How does a small helical protein cover a surface that is mostly greasy but interrupted by charges and exposed backbone? This site on a polymer-forming cytoskeletal protein spreads aliphatic and aromatic side chains across helix, strand and loop, so a binder must match an uneven shape while accommodating the polar groups along it. All structures and binding effects described here are inferred by computation, not observed in experiments.

The target sequence is: MSAAQQHESQGVAYLRRPEQPQEEVPQTARPRGRSPISHLRAMFDRIIDTFATDADGVFYVDHDKHNIRSTFSGDFELEGTIKTRAGALFKGKLNSAGSVIKSEGTVVIDVDAEIAIDIECEMLIVLGKHTGKAKVRGTLVNVGVIKGEYEYGALESLGTIEGTIVQIGE

The starting design, an 84-residue minibinder, is: MSGMELLFKNFLKQLAEIFKEDGDYENMKKIEELIESKDDLDEKFSKLYKIIKNSKYADELIDMLEKFVEARGKDFEAFEKENQ

Modelled complex:
Amino acid sequence: MSAAQQHESQGVAYLRRPEQPQEEVPQTARPRGRSPISHLRAMFDRIIDTFATDADGVFYVDHDKHNIRSTFSGDFELEGTIKTRAGALFKGKLNSAGSVIKSEGTVVIDVDAEIAIDIECEMLIVLGKHTGKAKVRGTLVNVGVIKGEYEYGALESLGTIEGTIVQIGE
Amino acid sequence: MSGMELLFKNFLKQLAEIFKEDGDYENMKKIEELIESKDDLDEKFSKLYKIIKNSKYADELIDMLEKFVEARGKDFEAFEKENQ
């Protein structure tokens, strides 16, 4: 397997690893009868399965399912790197651009949260707003707003994406 | 805004774009008005049902709306009867 321009999937760091621009034909050559709604349905189904609903009909991220053991709320600044072995939930506002949260589990940006920090985690769920860079080994679920540079194994988004997104292996 | 309200709002935004791409500007505008309305969420579900039941994508959209209604603890079959 070769990357274009001496294209080895494992070789040169700047070989064309991002998806090359496809000819419009492959993307636009789908059968004319395919419903445009089918992509919305698929994303919707995967996103809705991420959440639970409480007895009052309130939509939430289940802390037990995602092993949320840390909750960060209130206004504070973070400098440096914080590591969590379990999932973490961010509430409130955090402006710590350049600092990093590294989690072995799920990171959740809650619905009212506005969080500026770099993130490395297994799964990222954004209901509020995230700004910065994120490396998500598994799935990035976005219902809110993400702005910055994002790498992920899979993306499920009905929210706003501003910036660069890159799907990576695994 | 709750996570349900945010998800529903973003769902409506995507739906408006789909109607726009289809040239269904009447339904696009109805959805845009619904996004901006001050109706509570249950009233928005009722209004959405009336918009989509006669649309090109009615079957799939109704299935997705069912998940919103049932997530709020309501029986969808009763919801449909109330909104025929």
């Amino acid at each position: 397997m070769s990357a274009a321009q001496q294209h080895e999937s494992q070789g040169v760091a700047y070989l064309r690893r991002p998806e090359q621009p496809q000819e419009e034909v492959p993307q636009t050559a789908r059968p004319r009868g395919r419903s445009p709604i089918s992509h919305l349905r698929a994303m919707f189904d995967r996103i809705i399965d991420t959440f639970a609903t409480d007895a009052d009909g309130v939509f939430y991220v289940d802390h037990d399912k995602h092993n949320i053991r840390s909750t960060f709320s209130g206004d504070f600044e973070l400098e440096g790197t914080i590591k969590t072995r379990a999932g973490a939930l961010f509430k409130g506002k955090l402006n710590s651009a350049g600092s990093v949260i590294k989690s072995e589990g799920t990171v959740v940006i809650d619905v009212d949260a506005e969080i500026a920090i770099d993130i490395e985690c297994e799964m990222l769920i954004v209901l509020g707003k995230h700004t910065g860079k994120a490396k998500v080994r598994g799935t990035l679920v976005n219902v809110g707003v993400i702005k910055g540079e994002y790498e992920y194994g899979a993306l499920e988004s009905l929210g706003t994406i501003e910036g660069t997104i890159v799907q990576i292996g695994e | 805004m709750s996570g349900m309200e945010l998800l529903f709002k973003n769902f409506l935004k995507q739906l408006a774009e789909i109607f726009k791409e289809d040239g269904d500007y009447e339904n696009m505008k109805k959805i845009e008005e619904l996004i901006e309305s001050k109706d509570d969420l249950d009233e928005k579900f009722s209004k959405l049902y009336k918009i989509i039941k006669n649309s090109k994508y009615a079957d799939e959209l109704i299935d997705m709306l069912e998940k919103f209604v049932e997530a709020r603890g309501k029986d969808f079959e009763a919801f449909e009867k109330e909104n025929q």

The binder meets the target mainly through its first and fourth helices. Every edit is to the binder, and each trial is compared with the parent sequence, the best design so far. Edits carry forward only when they improve on it.

What do Glu70Lys and Arg72Gln do in the fourth helix? Predicted binding is essentially unchanged. Position 70 has no lasting target contact with either charge. Arg72 only grazes target Gly57, whereas glutamine hydrogen-bonds to its backbone, but the pair brings no net benefit.

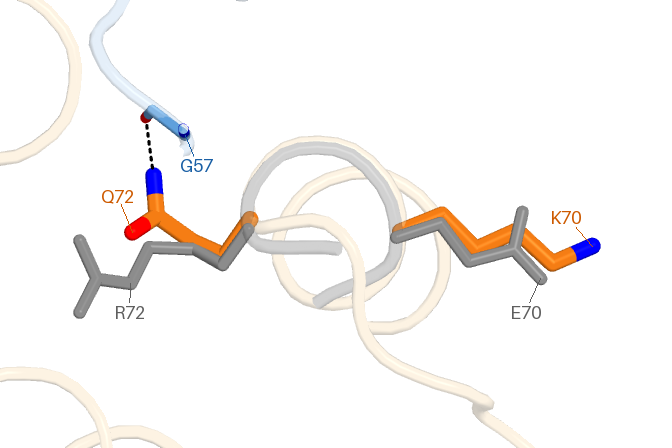
Arg72Gln and Glu70Lys are shown with target Gly57, with old side chains in gray, new ones in orange and target residues in blue. Each close-up shows one of several predicted models, with close polar atoms joined by dashes; the description keeps to bonds found in a majority of the models.

How does Leu7Trp fare in the first helix? Predicted binding is much weaker. Leucine nestles against target Ile47, Phe59 and Val143. Tryptophan keeps these partners and also reaches Phe44, Ile48 and Leu158, but the binder shifts on the target. The large indole probably cannot fit without disturbing the surrounding interface.

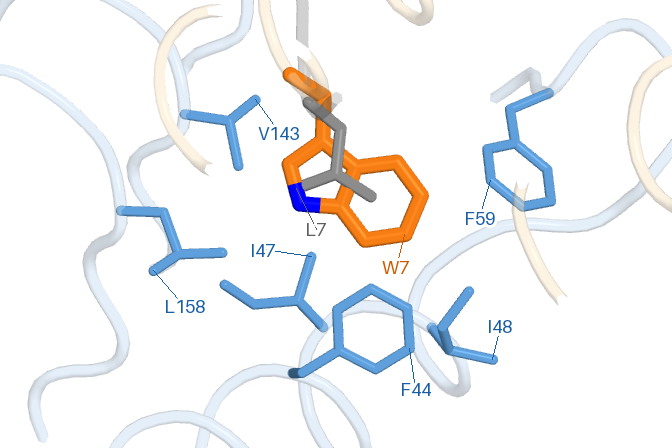
Leu7Trp is shown among target Phe44, Ile47, Ile48, Phe59, Val143 and Leu158.

What follows from Glu60Pro in the fourth helix? The edit is computed to be neutral. Both residues rest against target Ile37, and binder Ala71 gains a backbone hydrogen bond to target Thr53. Proline often disrupts helices, but it appears tolerated here.

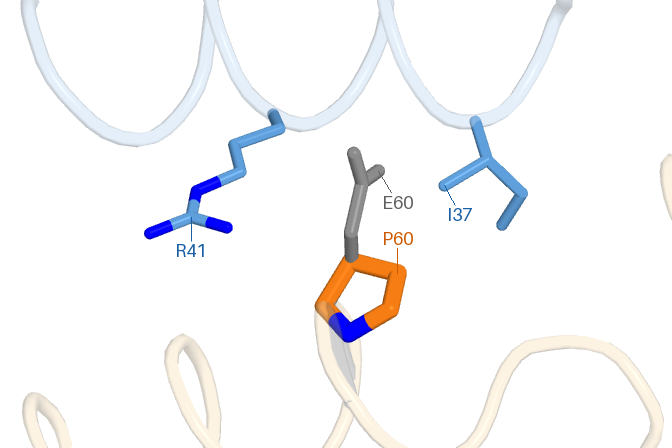
Glu60Pro is shown with target Ile37 and Arg41, the old binder overlaid on the new pose.

Does Tyr57His, in a binder loop, matter? Predicted binding stays about level. Histidine takes over tyrosine's contact with target Ile37, while binder Leu7 picks up target Ile48. Either ring seems able to cover the isoleucine.

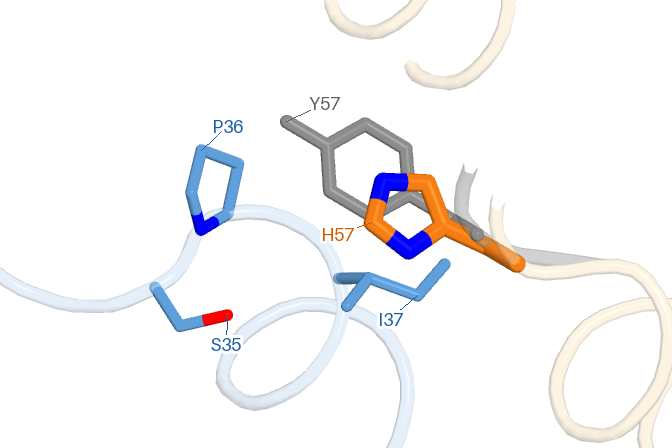
Tyr57His appears beside target Ser35, Pro36 and Ile37.

What about Leu6Phe with Asp22Glu, both in the first helix? The modelled interface deteriorates sharply. Phenylalanine retains leucine's contact with target Val143 and adds Gly144, while Glu22 brushes target Pro36 where aspartate has no steady partner. Binder Gln14 loses target Leu40. The rigid ring may fit poorly against the target loop, but neither edit is tested alone.

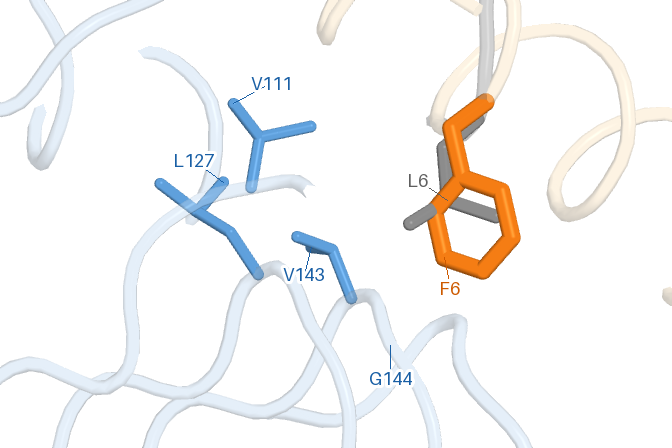
Leu6Phe is drawn with target Val111, Leu127, Val143 and Gly144.

How do Gly3Val and Tyr57Leu act together? They make little difference to predicted binding. In the first helix, Gly3 only skims target Phe59 and Val111, whereas valine sits against Phe51 and Phe59. Leu57, however, keeps little of tyrosine's contact with target Ile37. Binder Glu60 gains a salt bridge to target Arg41, and binder Met64 and Ala71 reach target Ile37 and Phe59, respectively. Gains and losses may cancel.

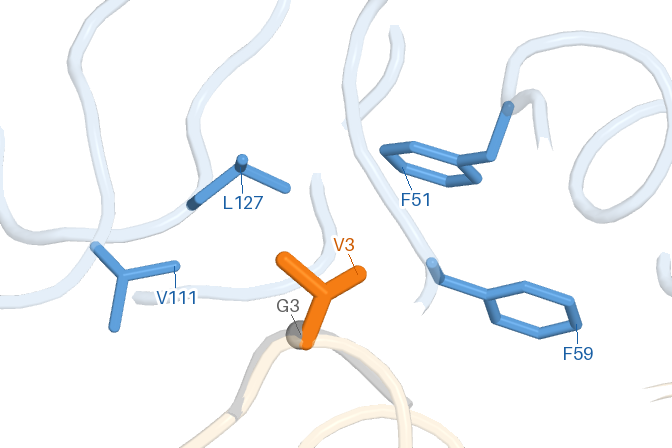
Gly3Val is shown with target Phe51, Phe59, Val111 and Leu127.

What does Gly3Thr do? It is predicted to boost binding and enters the parent sequence. Where glycine hardly reaches the target, threonine contacts Phe51, Phe59 and Leu127. A compact branched side chain plausibly fills vacant space beside this hydrophobic patch.

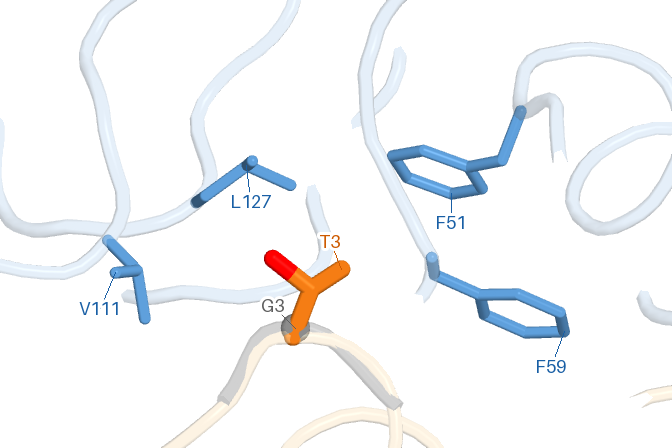
Gly3Thr is shown with target Phe51, Phe59, Val111 and Leu127.

What happens with Asn10Tyr and Glu60Asp? The pair is computed to be strongly unfavorable. In the first helix, Asn10 hydrogen-bonds to the backbone of target Val143 and touches Leu158. Tyrosine gives up that bond and spreads across target Val143, Gly144, Leu158 and Gly159. Position 60 trades target Ile37 for a salt bridge with Arg41. Crowding by the ring is a reasonable suspicion, although the aspartate may contribute.

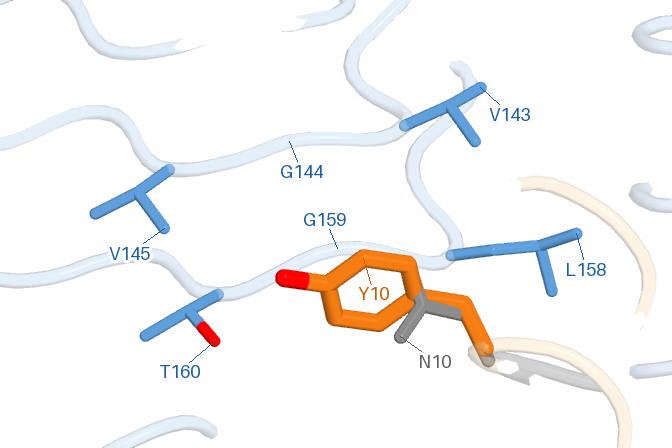
Asn10Tyr is drawn with target residues including Val143, Gly144, Leu158 and Gly159.

How does the fourth helix respond to Lys67Thr? The modelled interface holds steady. Lysine lies against target Phe44 and forms a salt bridge with Asp45, while threonine keeps Phe44 and exchanges the bridge for contact with Ile48. The added nonpolar contact may offset the lost charge pair.

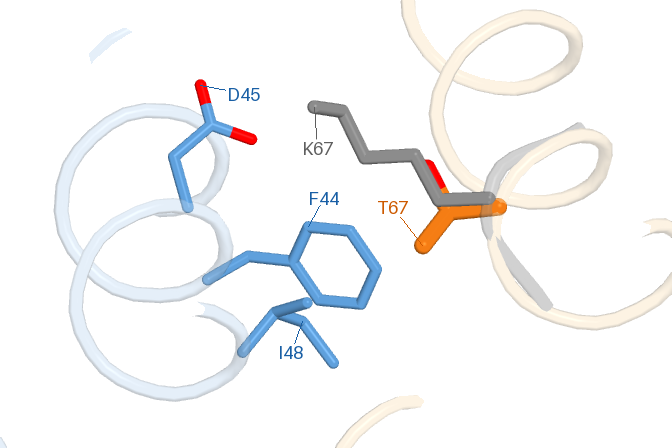
Lys67Thr appears with target Phe44, Asp45 and Ile48.

What comes of Thr3Val and Ile18Leu in the first helix? Predicted binding scarcely moves. Valine keeps target Phe51 and Phe59 but loses Leu127. Leu18 keeps target Pro36 and Ile37 but loses Leu40, as does binder Phe11. These contacts do not explain why no penalty appears.

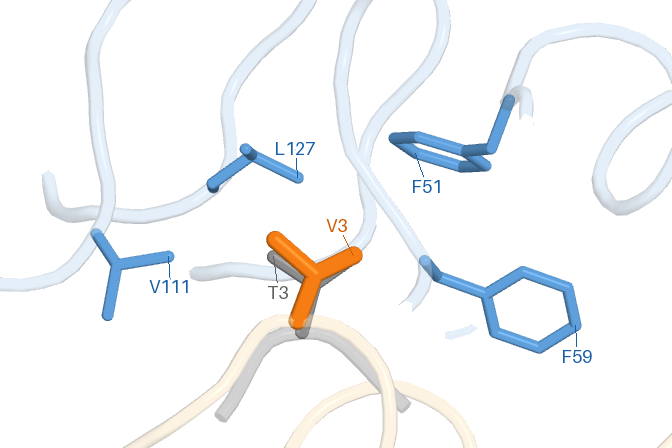
Thr3Val is shown with target Phe51, Phe59, Val111 and Leu127.

What is the effect of Gln14Asn with Ile18Val, on the same helix? Predicted binding is stronger, and both edits join the parent sequence. Gln14 touches target Leu40 and Leu158, whereas the shorter asparagine leaves Leu40, stays against Leu158 and hydrogen-bonds to its backbone. Val18 preserves isoleucine's contacts with target Pro36, Ile37 and Leu40. Binder Leu15 now meets target Leu40 and binder Glu21 meets target Pro36, although binder Thr3 loses target Leu127. The shorter side chains may let the helix settle more snugly, but their contributions are not separated here.

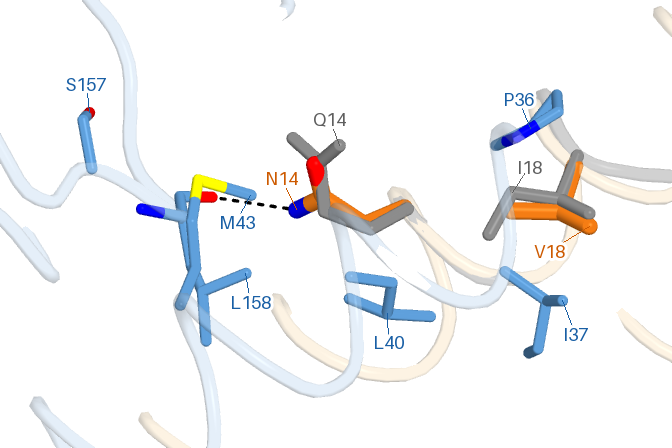
Gln14Asn and Ile18Val are shown with target residues including Pro36, Ile37, Leu40 and Leu158, the old binder overlaid on the new pose.

Where do Asn14Gly and Glu60Ser lead? They are predicted to diminish binding. Glycine loses both the hydrogen bond and the packing with target Leu158, and merely grazes Leu40. Serine replaces glutamate's contact with target Ile37 by a hydrogen bond to Arg41. Binder Phe11 and Leu15 also come away from target Phe44 and Leu40, respectively.

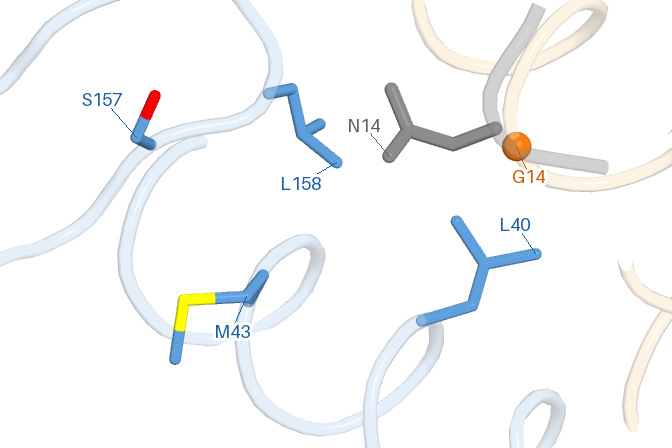
Asn14Gly is drawn with target Leu40, Met43, Ser157 and Leu158.

And what does Asn14Gly do alone? Predicted binding is again weaker, so the serine is not needed for the decline. The same contacts disappear at binder positions 11, 14 and 15, and binder Glu21 loses its salt bridge to target Arg30. In both trials, binder Thr3 regains target Leu127 without rescuing the design. Asparagine probably anchors this stretch, and glycine's flexibility may also loosen the helix.

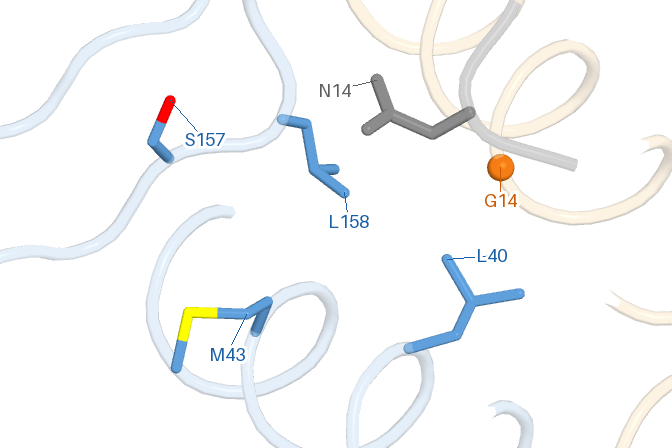
Asn14Gly alone is shown with target Leu40, Met43, Ser157 and Leu158.

How do Glu21Leu, Asp22Asn and Tyr57Phe combine? The computed effect is negligible. In the first helix, Leu21 gives up the salt bridge to target Arg30, keeps Pro36 and adds Arg16. Position 22 still lacks a steady partner, and Phe57 covers target Ile37 as tyrosine does. Binder Lys13 reaches target Gln10, and binder Asn14 bonds to the backbone of target Val12. Against these gains, binder Leu15 loses target Leu40 and binder Ala71 loses its bond to target Thr53, suggesting an even exchange.

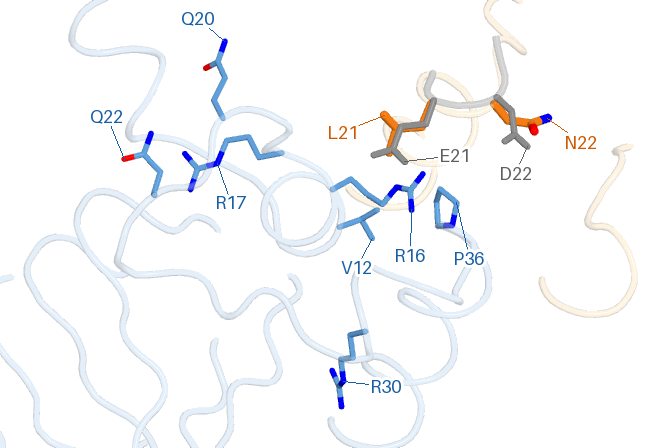
Glu21Leu and Asp22Asn appear with target residues including Val12, Arg16, Arg30 and Pro36.

What results from Asn10Ala, Glu33Asp and Phe68Met? The modelled interface improves, and all three edits pass into the parent sequence. Alanine stays against target Leu158 while surrendering the hydrogen bond to Val143. Position 33, in the second helix, has no steady target contact before or after. In the fourth helix, flexible methionine replaces phenylalanine against target Phe44. Binder Thr3 recovers target Leu127, while binder Leu6 and Glu60 ease away from target Val143 and Ile37, respectively. Alanine's small size and preference for helices may help, as may methionine's adaptability, but no single edit can be credited.

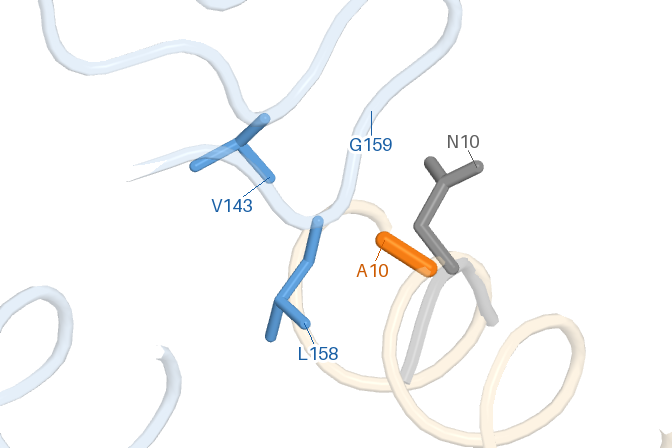
Asn10Ala is shown with target Val143, Leu158 and Gly159.

Does Arg72His alter the picture? Predicted binding remains much the same. Arginine lightly brushes target Thr53 and Gly57, and histidine brushes only Gly57, consistent with a peripheral position that contributes little.

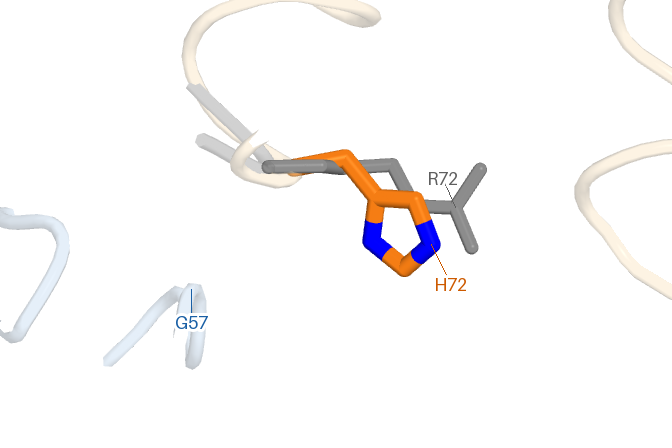
Arg72His is drawn beside target Gly57.

What do Ala71Glu and Arg72Asn bring? The modelled interface neither improves nor deteriorates appreciably. Glu71 preserves alanine's backbone hydrogen bond to target Thr53 and its contact with Phe59, adding a further bond to Thr53 and contact with Ile48. Asn72 only skims target Gly57. The cost of stripping water from glutamate may absorb the gain.

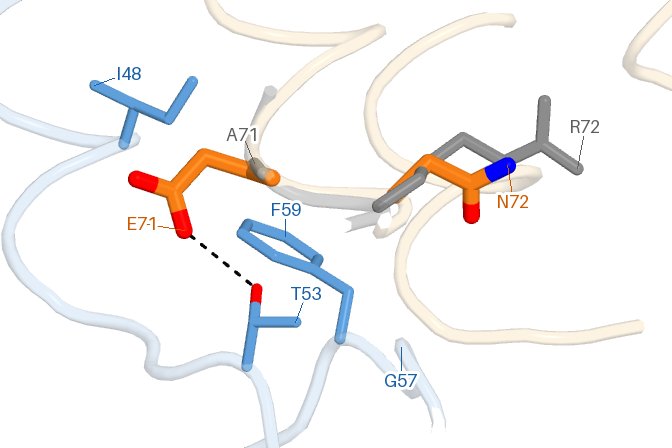
Ala71Glu and Arg72Asn are shown with target Ile48, Thr53, Gly57 and Phe59, the old binder overlaid on the new pose.

How do Glu21Gln and Glu60Ala fare? Removing these charges is computed to be roughly neutral. Gln21 retains target Pro36 but loses the salt bridge to Arg30. Ala60 rests against target Arg41, where glutamate only grazes Ile37 and Arg41. Binder Lys67 also no longer sits close to the like charge of target Arg41, which may compensate for the lost bridge.

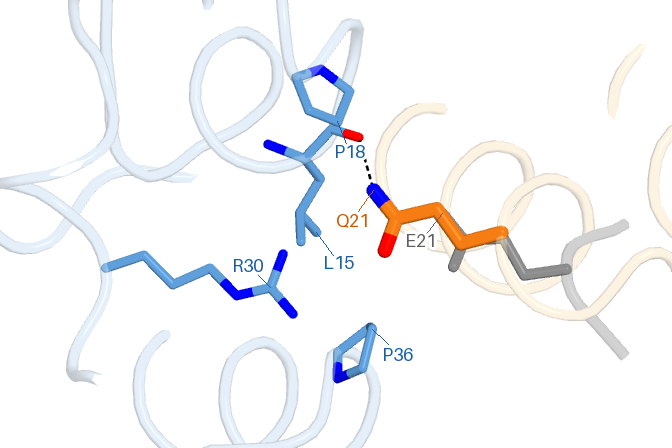
Glu21Gln appears with target Leu15, Pro18, Arg30 and Pro36.

The best design overall carries Gly3Thr, Asn10Ala, Gln14Asn, Ile18Val, Glu33Asp and Phe68Met. Its predicted binding is much stronger than that of the starting design, and its interface is modelled with confidence.

Its sequence is: MSTMELLFKAFLKNLAEVFKEDGDYENMKKIEDLIESKDDLDEKFSKLYKIIKNSKYADELIDMLEKMVEARGKDFEAFEKENQ

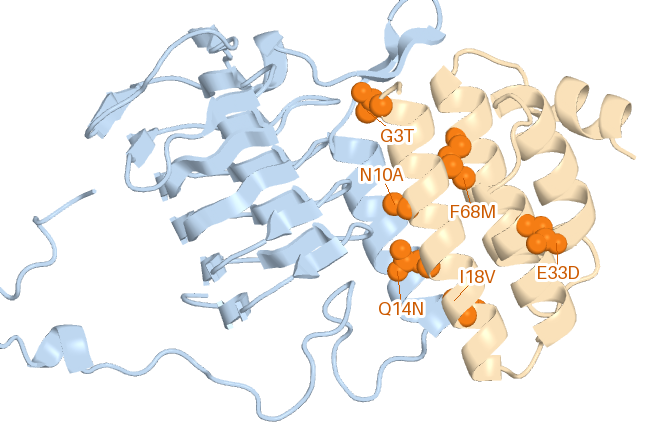
The whole final complex is shown with the target in pale blue, the binder in pale orange and side chains that differ from the start as orange spheres.

The predictions favor a largely hydrophobic binder face with closely matched side-chain sizes. On the first helix, Thr3, Met4, Leu6 and Leu7 cover the target patch formed by Phe51, Phe59, Val111, Leu127 and Val143. Binder Phe11, Leu15 and Val18 follow the target's helical surface at Pro36, Ile37, Leu40 and Phe44. From the other side, binder Tyr57 and Leu61 meet target Ile37, and binder Met64, Lys67 and Met68 gather around target Phe44.

Within that binder face, the predictions favor a compact branched residue at position 3, with threonine best supported and valine ambiguous, leucine at 7, and asparagine at 14 to bond with the backbone of target Leu158. Alanine at 10, valine at 18 and methionine at 68 are favored as parts of combinations. The choices to avoid are tryptophan at 7 and glycine at 14, and possibly aromatic rings at 6 and 10, which are tested only alongside other edits. Binder positions 21, 57, 60, 67 and 70 to 72 tolerate some variation, and extra polar contacts there bring no clear predicted gain. Against this target, the models reward a snug fit more than a longer list of contacts.